# Nanobody substitutions against coenzyme PQQ synthesis protein D

A tyrosine on a strand of the target, coenzyme PQQ synthesis protein D, marks this site: the starting nanobody surrounds it with CDR1, CDR3 and framework residues. The structures and binding effects described here are plausible, but all are computed rather than measured.

Target sequence: MDNQKIYLKNPSVVCTELEDGAVLLNLDTKYYYSLNETGLRIWQIMDECRSSLEVAERLANEYEVSVERARESVERLIGELEKEGLIITKKGGD

Starting nanobody: QLQLVESGGGLVQAGGSMRLSCAASGSVGSHVSGWHRQAPGKQRELVAAIIGGRTLYDDSVKGRFTISRDNTKNTVYLQMNSLKVEDTAVYYCARPTMEAEVSPPYWGQGTQVTVSS

Co-folded model of the target and the binder:
Amino acid sequence: MDNQKIYLKNPSVVCTELEDGAVLLNLDTKYYYSLNETGLRIWQIMDECRSSLEVAERLANEYEVSVERARESVERLIGELEKEGLIITKKGGD
Amino acid sequence: QLQLVESGGGLVQAGGSMRLSCAASGSVGSHVSGWHRQAPGKQRELVAAIIGGRTLYDDSVKGRFTISRDNTKNTVYLQMNSLKVEDTAVYYCARPTMEAEVSPPYWGQGTQVTVSS
Repeated sequence: MDNQKIYLKNPSVVCTELEDGAVLLNLDTKYYYSLNETGLRIWQIMDECRSSLEVAERLANEYEVSVERARESVERLIGELEKEGLIITKKGGD
Repeated sequence: QLQLVESGGGLVQAGGSMRLSCAASGSVGSHVSGWHRQAPGKQRELVAAIIGGRTLYDDSVKGRFTISRDNTKNTVYLQMNSLKVEDTAVYYCARPTMEAEVSPPYWGQGTQVTVSS
């Protein structure tokens, strides 16, 4: 059984929505990143779901794609967000 | 294909002024433009940005620097007044790319600004 990560948004990150996506600004580091429309949607879903699987299931339903494909996109995004300090992860279950 | 070309850097005495320009080619319609700087041995830091029509400045430059944009020339400017020795850095302009779910900014090659006392 793989460990499930629990993700929290970094409270120092501000999201500014734009016409074609969004910008995340980390107020502590002063770096920013852009999100395309899919990235912004995943970021929004993360307000409602605490695990990558929950986010992927929600995204798969909305975009009518397989959960496995959605999971690939979600895990890739979460990895980049964690690398850049935009989210904080904790070890969840086992 | 996006290209960013910074210009306007050079040597200036403390208290002086300088205007940097960043001309963009390729991509259009971006509402985000920014200036960052990197001093030797330091991480690259945000100086000023236009994000969705709003401006943001680092506290160290607020009141001294002004970011502006000329949409007809696809060019972003950084007007730097009351320059200090600690403003010495390579200045980079930045534009977002929307190619991936999350992307770092696309950077120009940078222009050196040296403020002498």

Numbering is sequential along each chain, with no antibody scheme, and residues belong to the binder unless marked as the target's. Each mutant is compared with the parent sequence, meaning the best design so far.

## 1. L56Y + A94F

L56 in CDR2 grazes target L25, and A94 in CDR3 grazes target Y32. With L56Y + A94F, the binder is predicted to end up binding far worse. No reliable pose emerges, so crowding by the added rings is only a possible explanation.

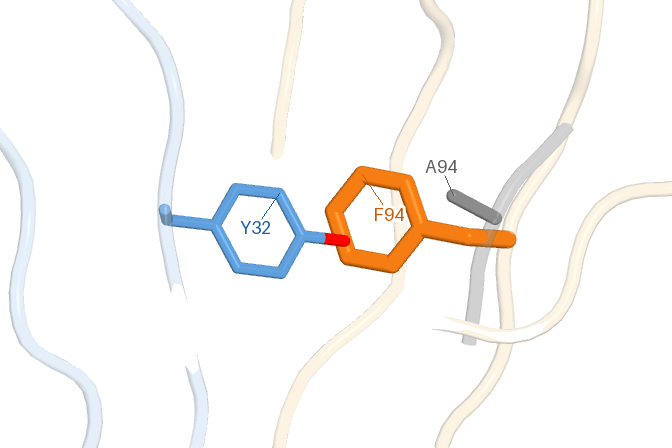
A94F near target Y32, overlaid on the parent's pose, with the old side chain gray, the new one orange and the target's residues blue. Dashes in these pictures mark polar contacts in a single prediction; a bond that most other predictions lack is treated as absent in the text.

## 2. V102L + S103Y

In CDR3, V102 rests against target Y33, L35, L77 and E80, while S103 pairs backbones with target S34. Carrying V102L + S103Y, the binder forms a much weaker predicted interaction than the parent sequence. Its placement is uncertain, and the pair alone cannot show which substitution is responsible.

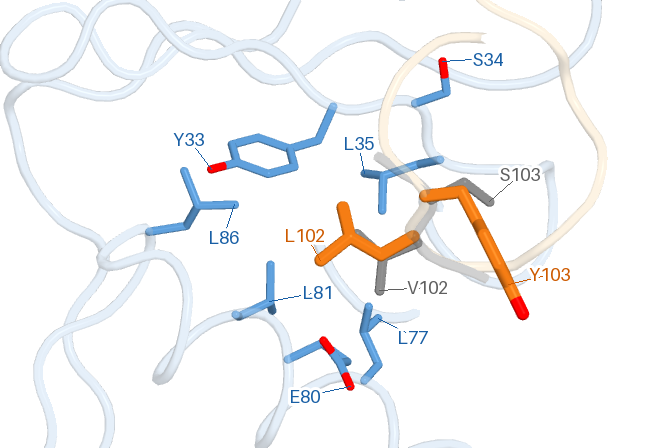
V102L + S103Y with target Y33, S34, L35, L77 and E80.

## 3. D58K + E101G

D58 in CDR2 forms a salt bridge with target K30. E101 in CDR3 forms another with target R76, pairs backbones with target N36 and touches target T38 and G39. If D58K + E101G is applied, binding is expected to go down. No dependable pose is found, but removing acids that face basic residues probably sacrifices charge attraction.

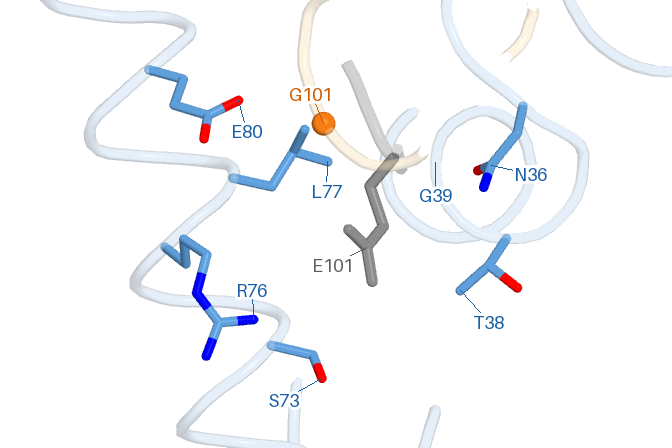
E101G with target N36, T38, G39 and R76.

## 4. G29S + P96N

G29 in CDR1 has no lasting target contact, and P96 in CDR3 only brushes target S34. As for G29S + P96N, the binder ends up with far better predicted binding, and this mutant becomes the parent sequence.

N96 now sits against target S34, and S29 just reaches target D20. These are modest changes for so large a gain. Replacing glycine and proline also alters the shapes a backbone can adopt, which may help the loops fit.

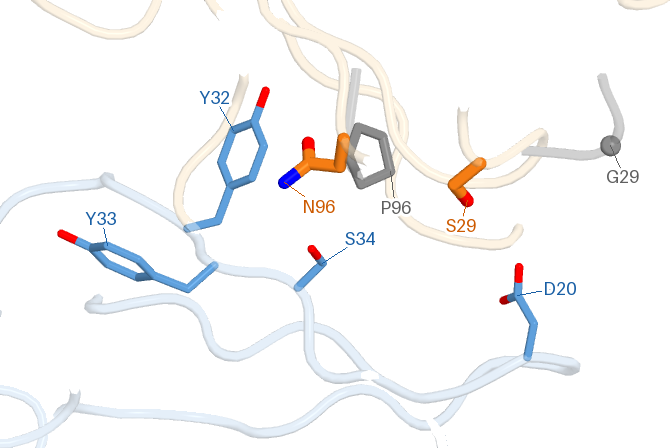
G29S + P96N with target D20, Y32, Y33 and S34.

## 5. E101R + P105Q

E101 holds the salt bridge to target R76, and P105, further along CDR3, lies against target Y32. Carrying E101R + P105Q, the binder has a far weaker modelled interaction than its parent. It cannot be placed with confidence. Repulsion between the arginines and loss of proline's fit against the aromatic ring are both plausible causes.

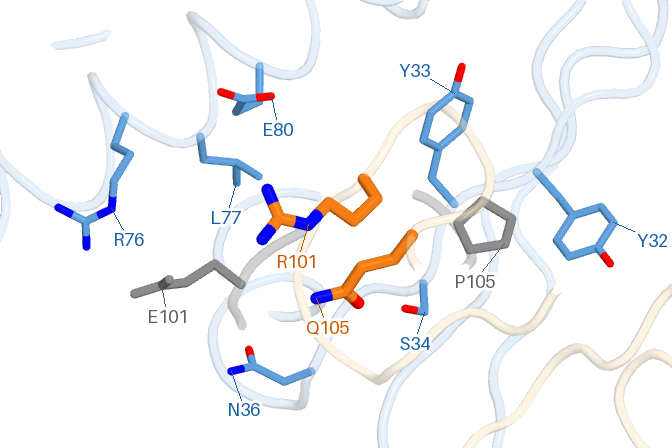
E101R + P105Q overlaid on the parent's pose, with target Y32, N36 and R76.

## 6. A49Y + I51L

In CDR2, A49 lightly touches target Y32, and I51 leans on target T16 and V23. If A49Y + I51L is applied, predicted binding drops steeply. The pose is unresolved. Tyrosine may not fit where alanine sits, although its effect is not separated from that of I51L.

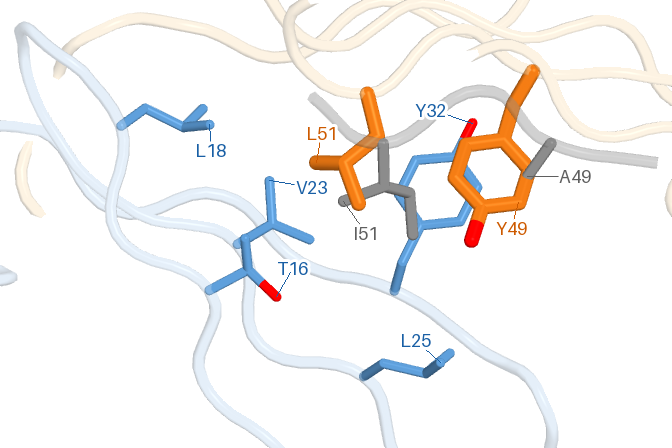
A49Y + I51L with target T16, V23, L25 and Y32.

## 7. M98F + S103G

M98 in CDR3 contacts target D20 and S34. S103 pairs backbones with target S34 and makes a further hydrogen bond to it. With M98F + S103G, the binder is predicted to end up binding far worse.

F98 spreads onto target L18, G21 and N36 as well, and G103 keeps the backbone pairing, so the contacts do not explain the drop. Glycine may loosen the loop, or the rigid ring may suit this largely polar patch poorly.

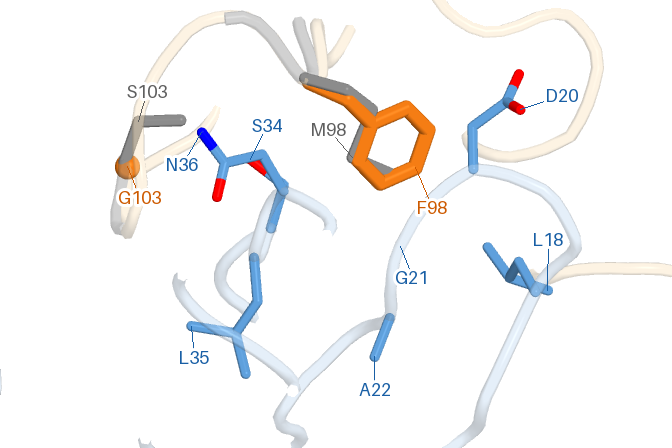
M98F + S103G with target L18, D20, G21, S34 and N36.

## 8. V102I + P105V

V102 nestles against target L35, L77 and E80, and P105 against target Y32. Carrying V102I + P105V, the binder has a much weaker computed interaction than the parent sequence. No trustworthy pose results. Both positions stay nonpolar, which points to side-chain shape or the loss of proline's backbone restraint.

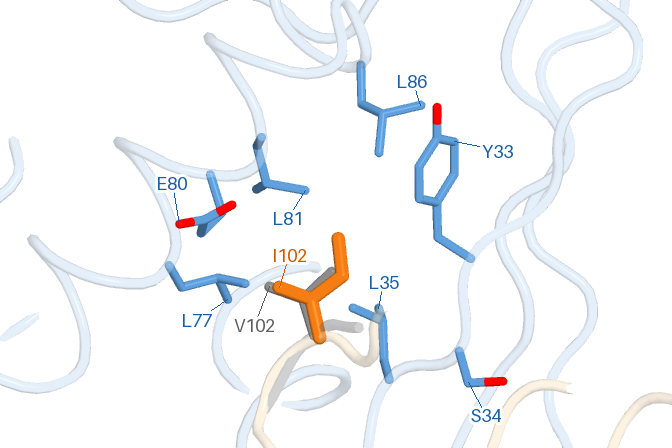
V102I with target Y33, L35, L77, E80 and L81.

## 9. N96D + E101A

N96 lies against target S34, while E101 touches target T38 and G39 and pairs with target R76. If N96D + E101A is applied, binding is expected to fall sharply.

D96 hydrogen-bonds to target S34, but A101 retains only the backbone pairing with target N36. Nearby, T97 loses its bond to target S34 and A100 its backbone pairing with target N36. These losses and the missing salt bridge seem to outweigh gains such as a bond from H31 to target D20.

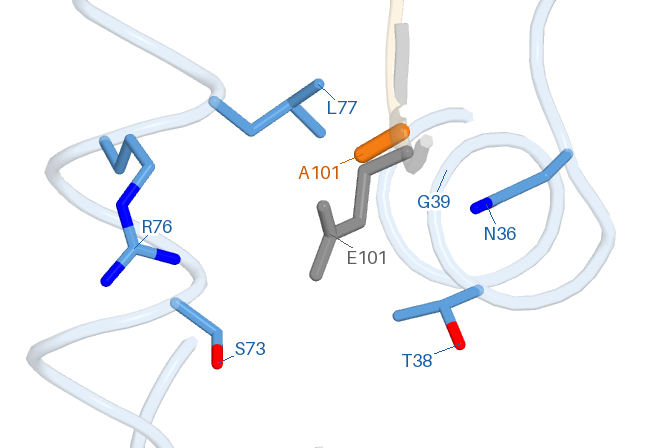
E101A with target N36, T38, G39 and R76.

## 10. S33A + V102L

S33 in CDR1 skims target Y32, and V102 contacts target L35, L77 and E80. As for S33A + V102L, the binder ends up with better predicted binding, and both substitutions join the parent sequence.

A33 remains marginal, whereas L102 adds target Y33, L81 and L86 to valine's contacts. The longer side chain probably fills this hydrophobic pocket between strand and helix more fully, though A33 may contribute. This also casts suspicion on S103Y in mutant 2.

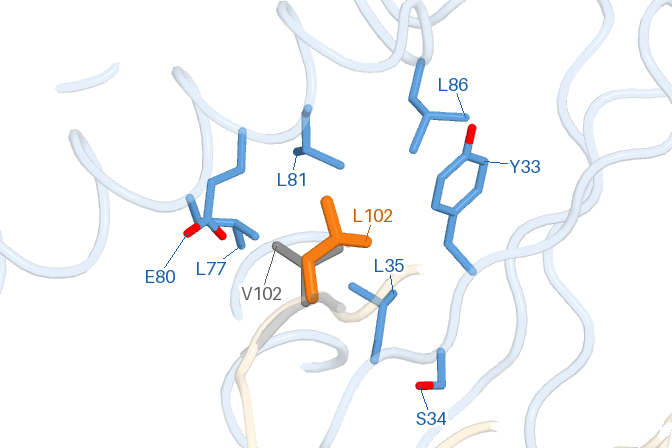
V102L with target Y33, L35, L77, E80, L81 and L86.

## 11. A100L + S103Y

The CDR3 backbone pairs with target N36 at A100 and with target S34 at S103. Carrying A100L + S103Y, the binder forms a far weaker predicted interaction than its parent. As in the earlier S103Y mutant, no clear pose appears. A bulky ring may keep the backbones apart, but neither mutant tests it alone.

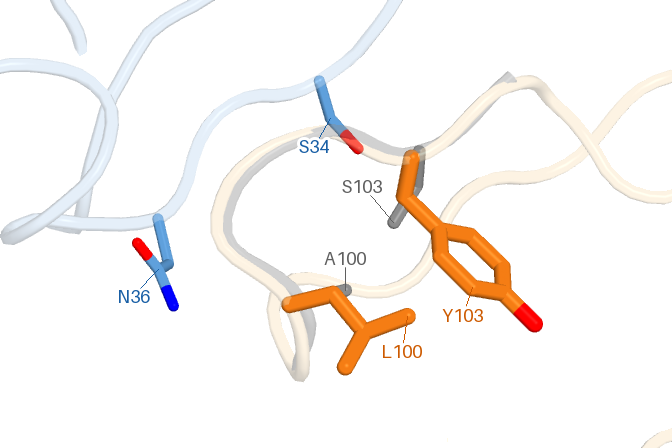
A100L + S103Y with target S34 and N36.

## 12. H31G + I51L

H31 in CDR1 rests on target L18, and I51 on target T16, V23 and Y32. If H31G + I51L is applied, predicted binding goes up, making this the parent sequence.

G31 scarcely touches target L18, and L51 trades target T16 for the more hydrophobic L25. Framework H36 gains a hydrogen bond to target Y32, M98 reaches target N36 and E101 reaches target S73, although A100 loses its backbone pairing. The gain may come from better nonpolar packing and a small resettling of the interface. A49Y now looks the likelier problem in mutant 6.

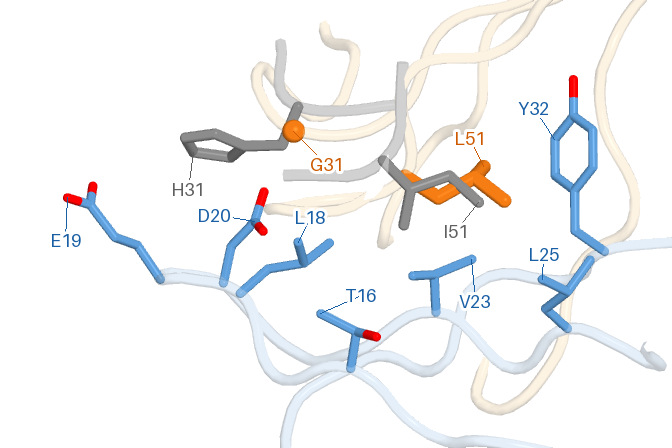
H31G + I51L with target T16, L18, V23, L25 and Y32.

## 13. T97G + L102R

T97 in CDR3 makes a backbone hydrogen bond to target S34, and L102 sits among target Y33, L35, E80, L81 and L86. With T97G + L102R, the binder is computed to end up binding far worse.

G97 keeps its bond, but M98 slips off target S34. R102 gains a salt bridge to target E80 while losing target L81 and L86. The ion pair probably cannot repay placing a charge among leucines, and glycine may add unhelpful flexibility.

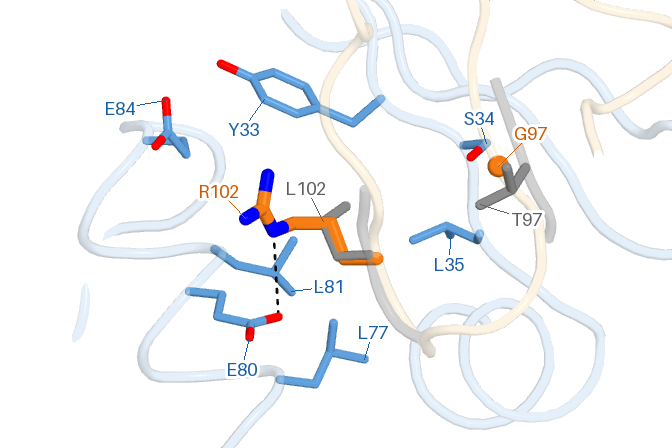
T97G + L102R with target S34, L35, L77, E80 and L81.

## 14. S29N + E99L

S29 now hydrogen-bonds to target D20, and E99 in CDR3 grazes target N36. Carrying S29N + E99L, the binder has a weaker modelled interaction than the parent sequence. Both new residues preserve those contacts, yet E101 loses its hydrogen bond and packing with target S73. The cost may therefore be indirect.

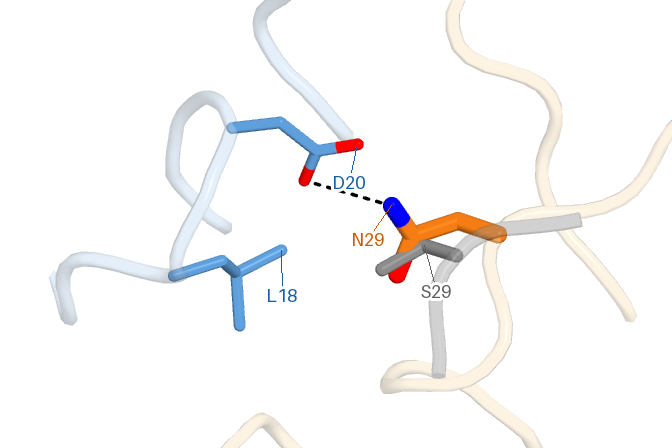
S29N with target L18 and D20.

## 15. G34W + G52S

G34 in CDR1 lies just within reach of target Y32, as G52 in CDR2 does of target T16 and L18. If G34W + G52S is applied, predicted binding goes down a long way.

S52 only brushes target L18. W34 presses against target Y32, while H36 loses its bond to that tyrosine and L51 leaves target L25 and Y32. The large indole appears to displace useful contacts.

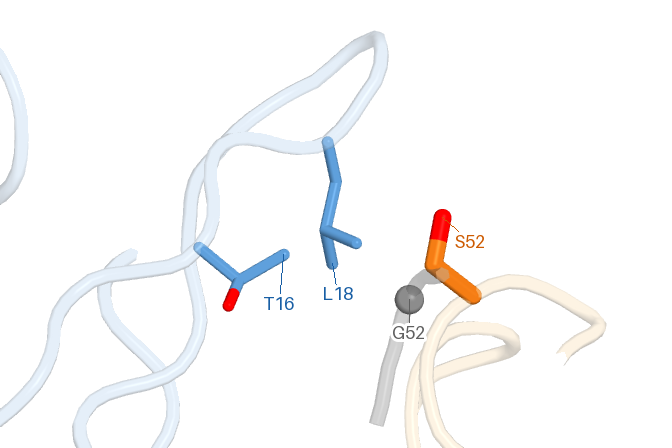
G52S with target T16 and L18.

## 16. N96Y + T97Y

Both residues meet target S34, N96 by packing and T97 through a backbone hydrogen bond. As for N96Y + T97Y, the binder ends up with much worse predicted binding.

Y96 lies along target Y32, Y33 and S34 and bonds to the backbone of target Y32, but Y97 loses the bond threonine made. Target Y32 gains contact with L46 and A49 while losing V32 and the H36 bond, and L51 leaves target L25. The added bulk seems to force a poorer arrangement.

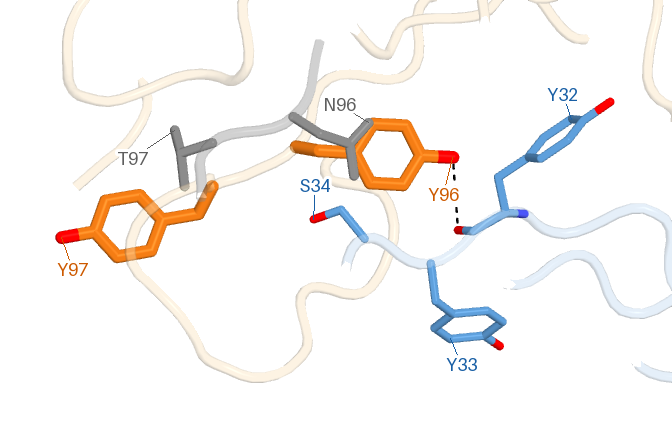
N96Y + T97Y with target Y32, Y33 and S34.

## 17. S29K + E101S

S29 bonds to target D20, and E101 engages target N36, G39, S73 and R76. Carrying S29K + E101S, the binder forms a far weaker predicted interaction than its parent.

K29 makes a salt bridge with target D20 and touches target L18 and S34. S101 keeps only the backbone pairing with target N36, and M98 loses target S34. The new salt bridge apparently cannot make up for glutamate's hold on the helices.

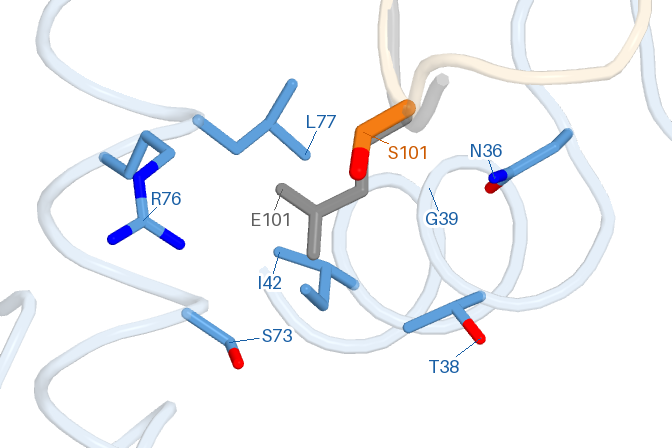
E101S with target N36, G39, S73 and R76.

## 18. L51D + L102V

L51 covers target V23, L25 and Y32, and L102 reaches into the pocket as far as target L81 and L86. If L51D + L102V is applied, binding is expected to drop greatly. No convincing pose remains. Aspartate likely suits the nonpolar patch poorly, and valine may underfill the pocket.

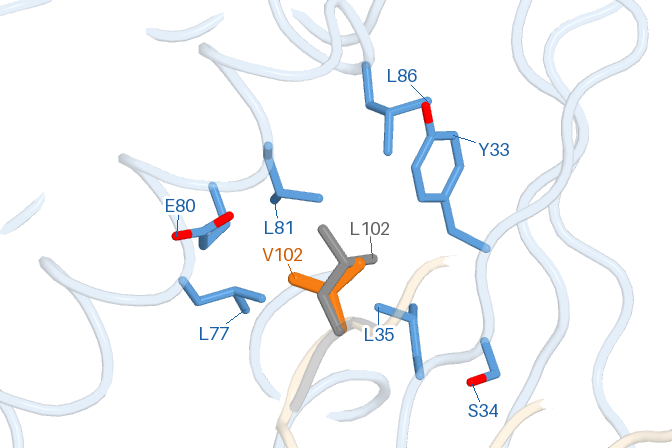
L102V with target Y33, L35, L77, L81 and L86.

## 19. V32L + E101G

V32 in CDR1 contacts target L18, V23 and Y32, while E101 links target N36 with target G39, S73 and R76. With V32L + E101G, the binder is predicted to end up binding worse.

L32 and the H36 hydrogen bond both let go of target Y32. G101 loses the salt bridge and the backbone pairing, while L102 gains a backbone bond to target E80 and contact with target E84. CDR3 seems to shift, perhaps offsetting part of the loss.

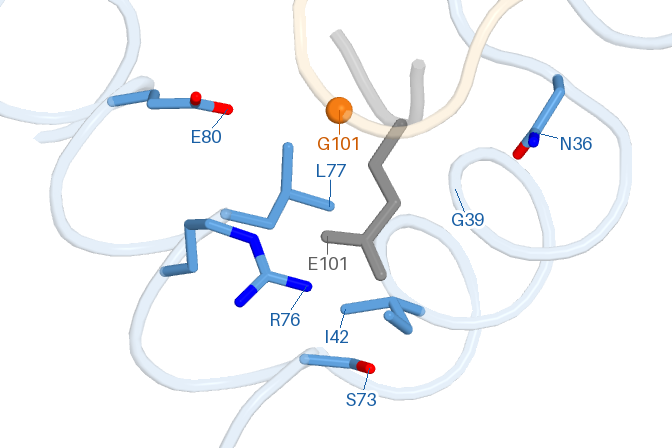
E101G with target N36, S73, R76, L77 and E80.

## The best design and what the target favors

Mutant 12 is the best overall. It carries G29S + H31G + S33A + I51L + P96N + V102L, has a confidently modelled interface, and is predicted to bind far better than the starting nanobody.

Final sequence: QLQLVESGGGLVQAGGSMRLSCAASGSVSSGVAGWHRQAPGKQRELVAAILGGRTLYDDSVKGRFTISRDNTKNTVYLQMNSLKVEDTAVYYCARNTMEAELSPPYWGQGTQVTVSS

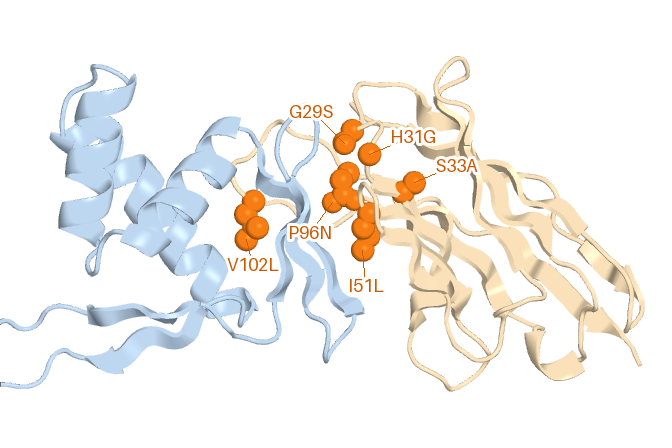
The whole final complex, with the target pale blue, the binder pale orange and side chains that differ from the start as orange spheres.

The predictions favor a CDR3 that runs along the target's strand, with the backbones of E101 and S103 paired to target N36 and S34. Glutamate suits position 101, where it reaches target S73 and R76, and every mutant replacing it fares worse. Leucine suits position 102, in the pocket lined by target Y33, L35, L81 and L86.

Around target V23, L25 and Y32, the favored surface is moderately sized and nonpolar: V32, L51, L56 and P105, supported by a hydrogen bond from H36. Small polar S29 and N96 meet target D20 and S34, with flexible M98 alongside, and positions 31 and 33 stay small.

Because substitutions come in pairs, each individual preference is an inference. Taken together, the predictions argue against charge at positions 51 and 102, against replacing P105, and against new aromatic rings at positions 34, 49, 56, 94, 96 to 98 and 103, even where they add contacts.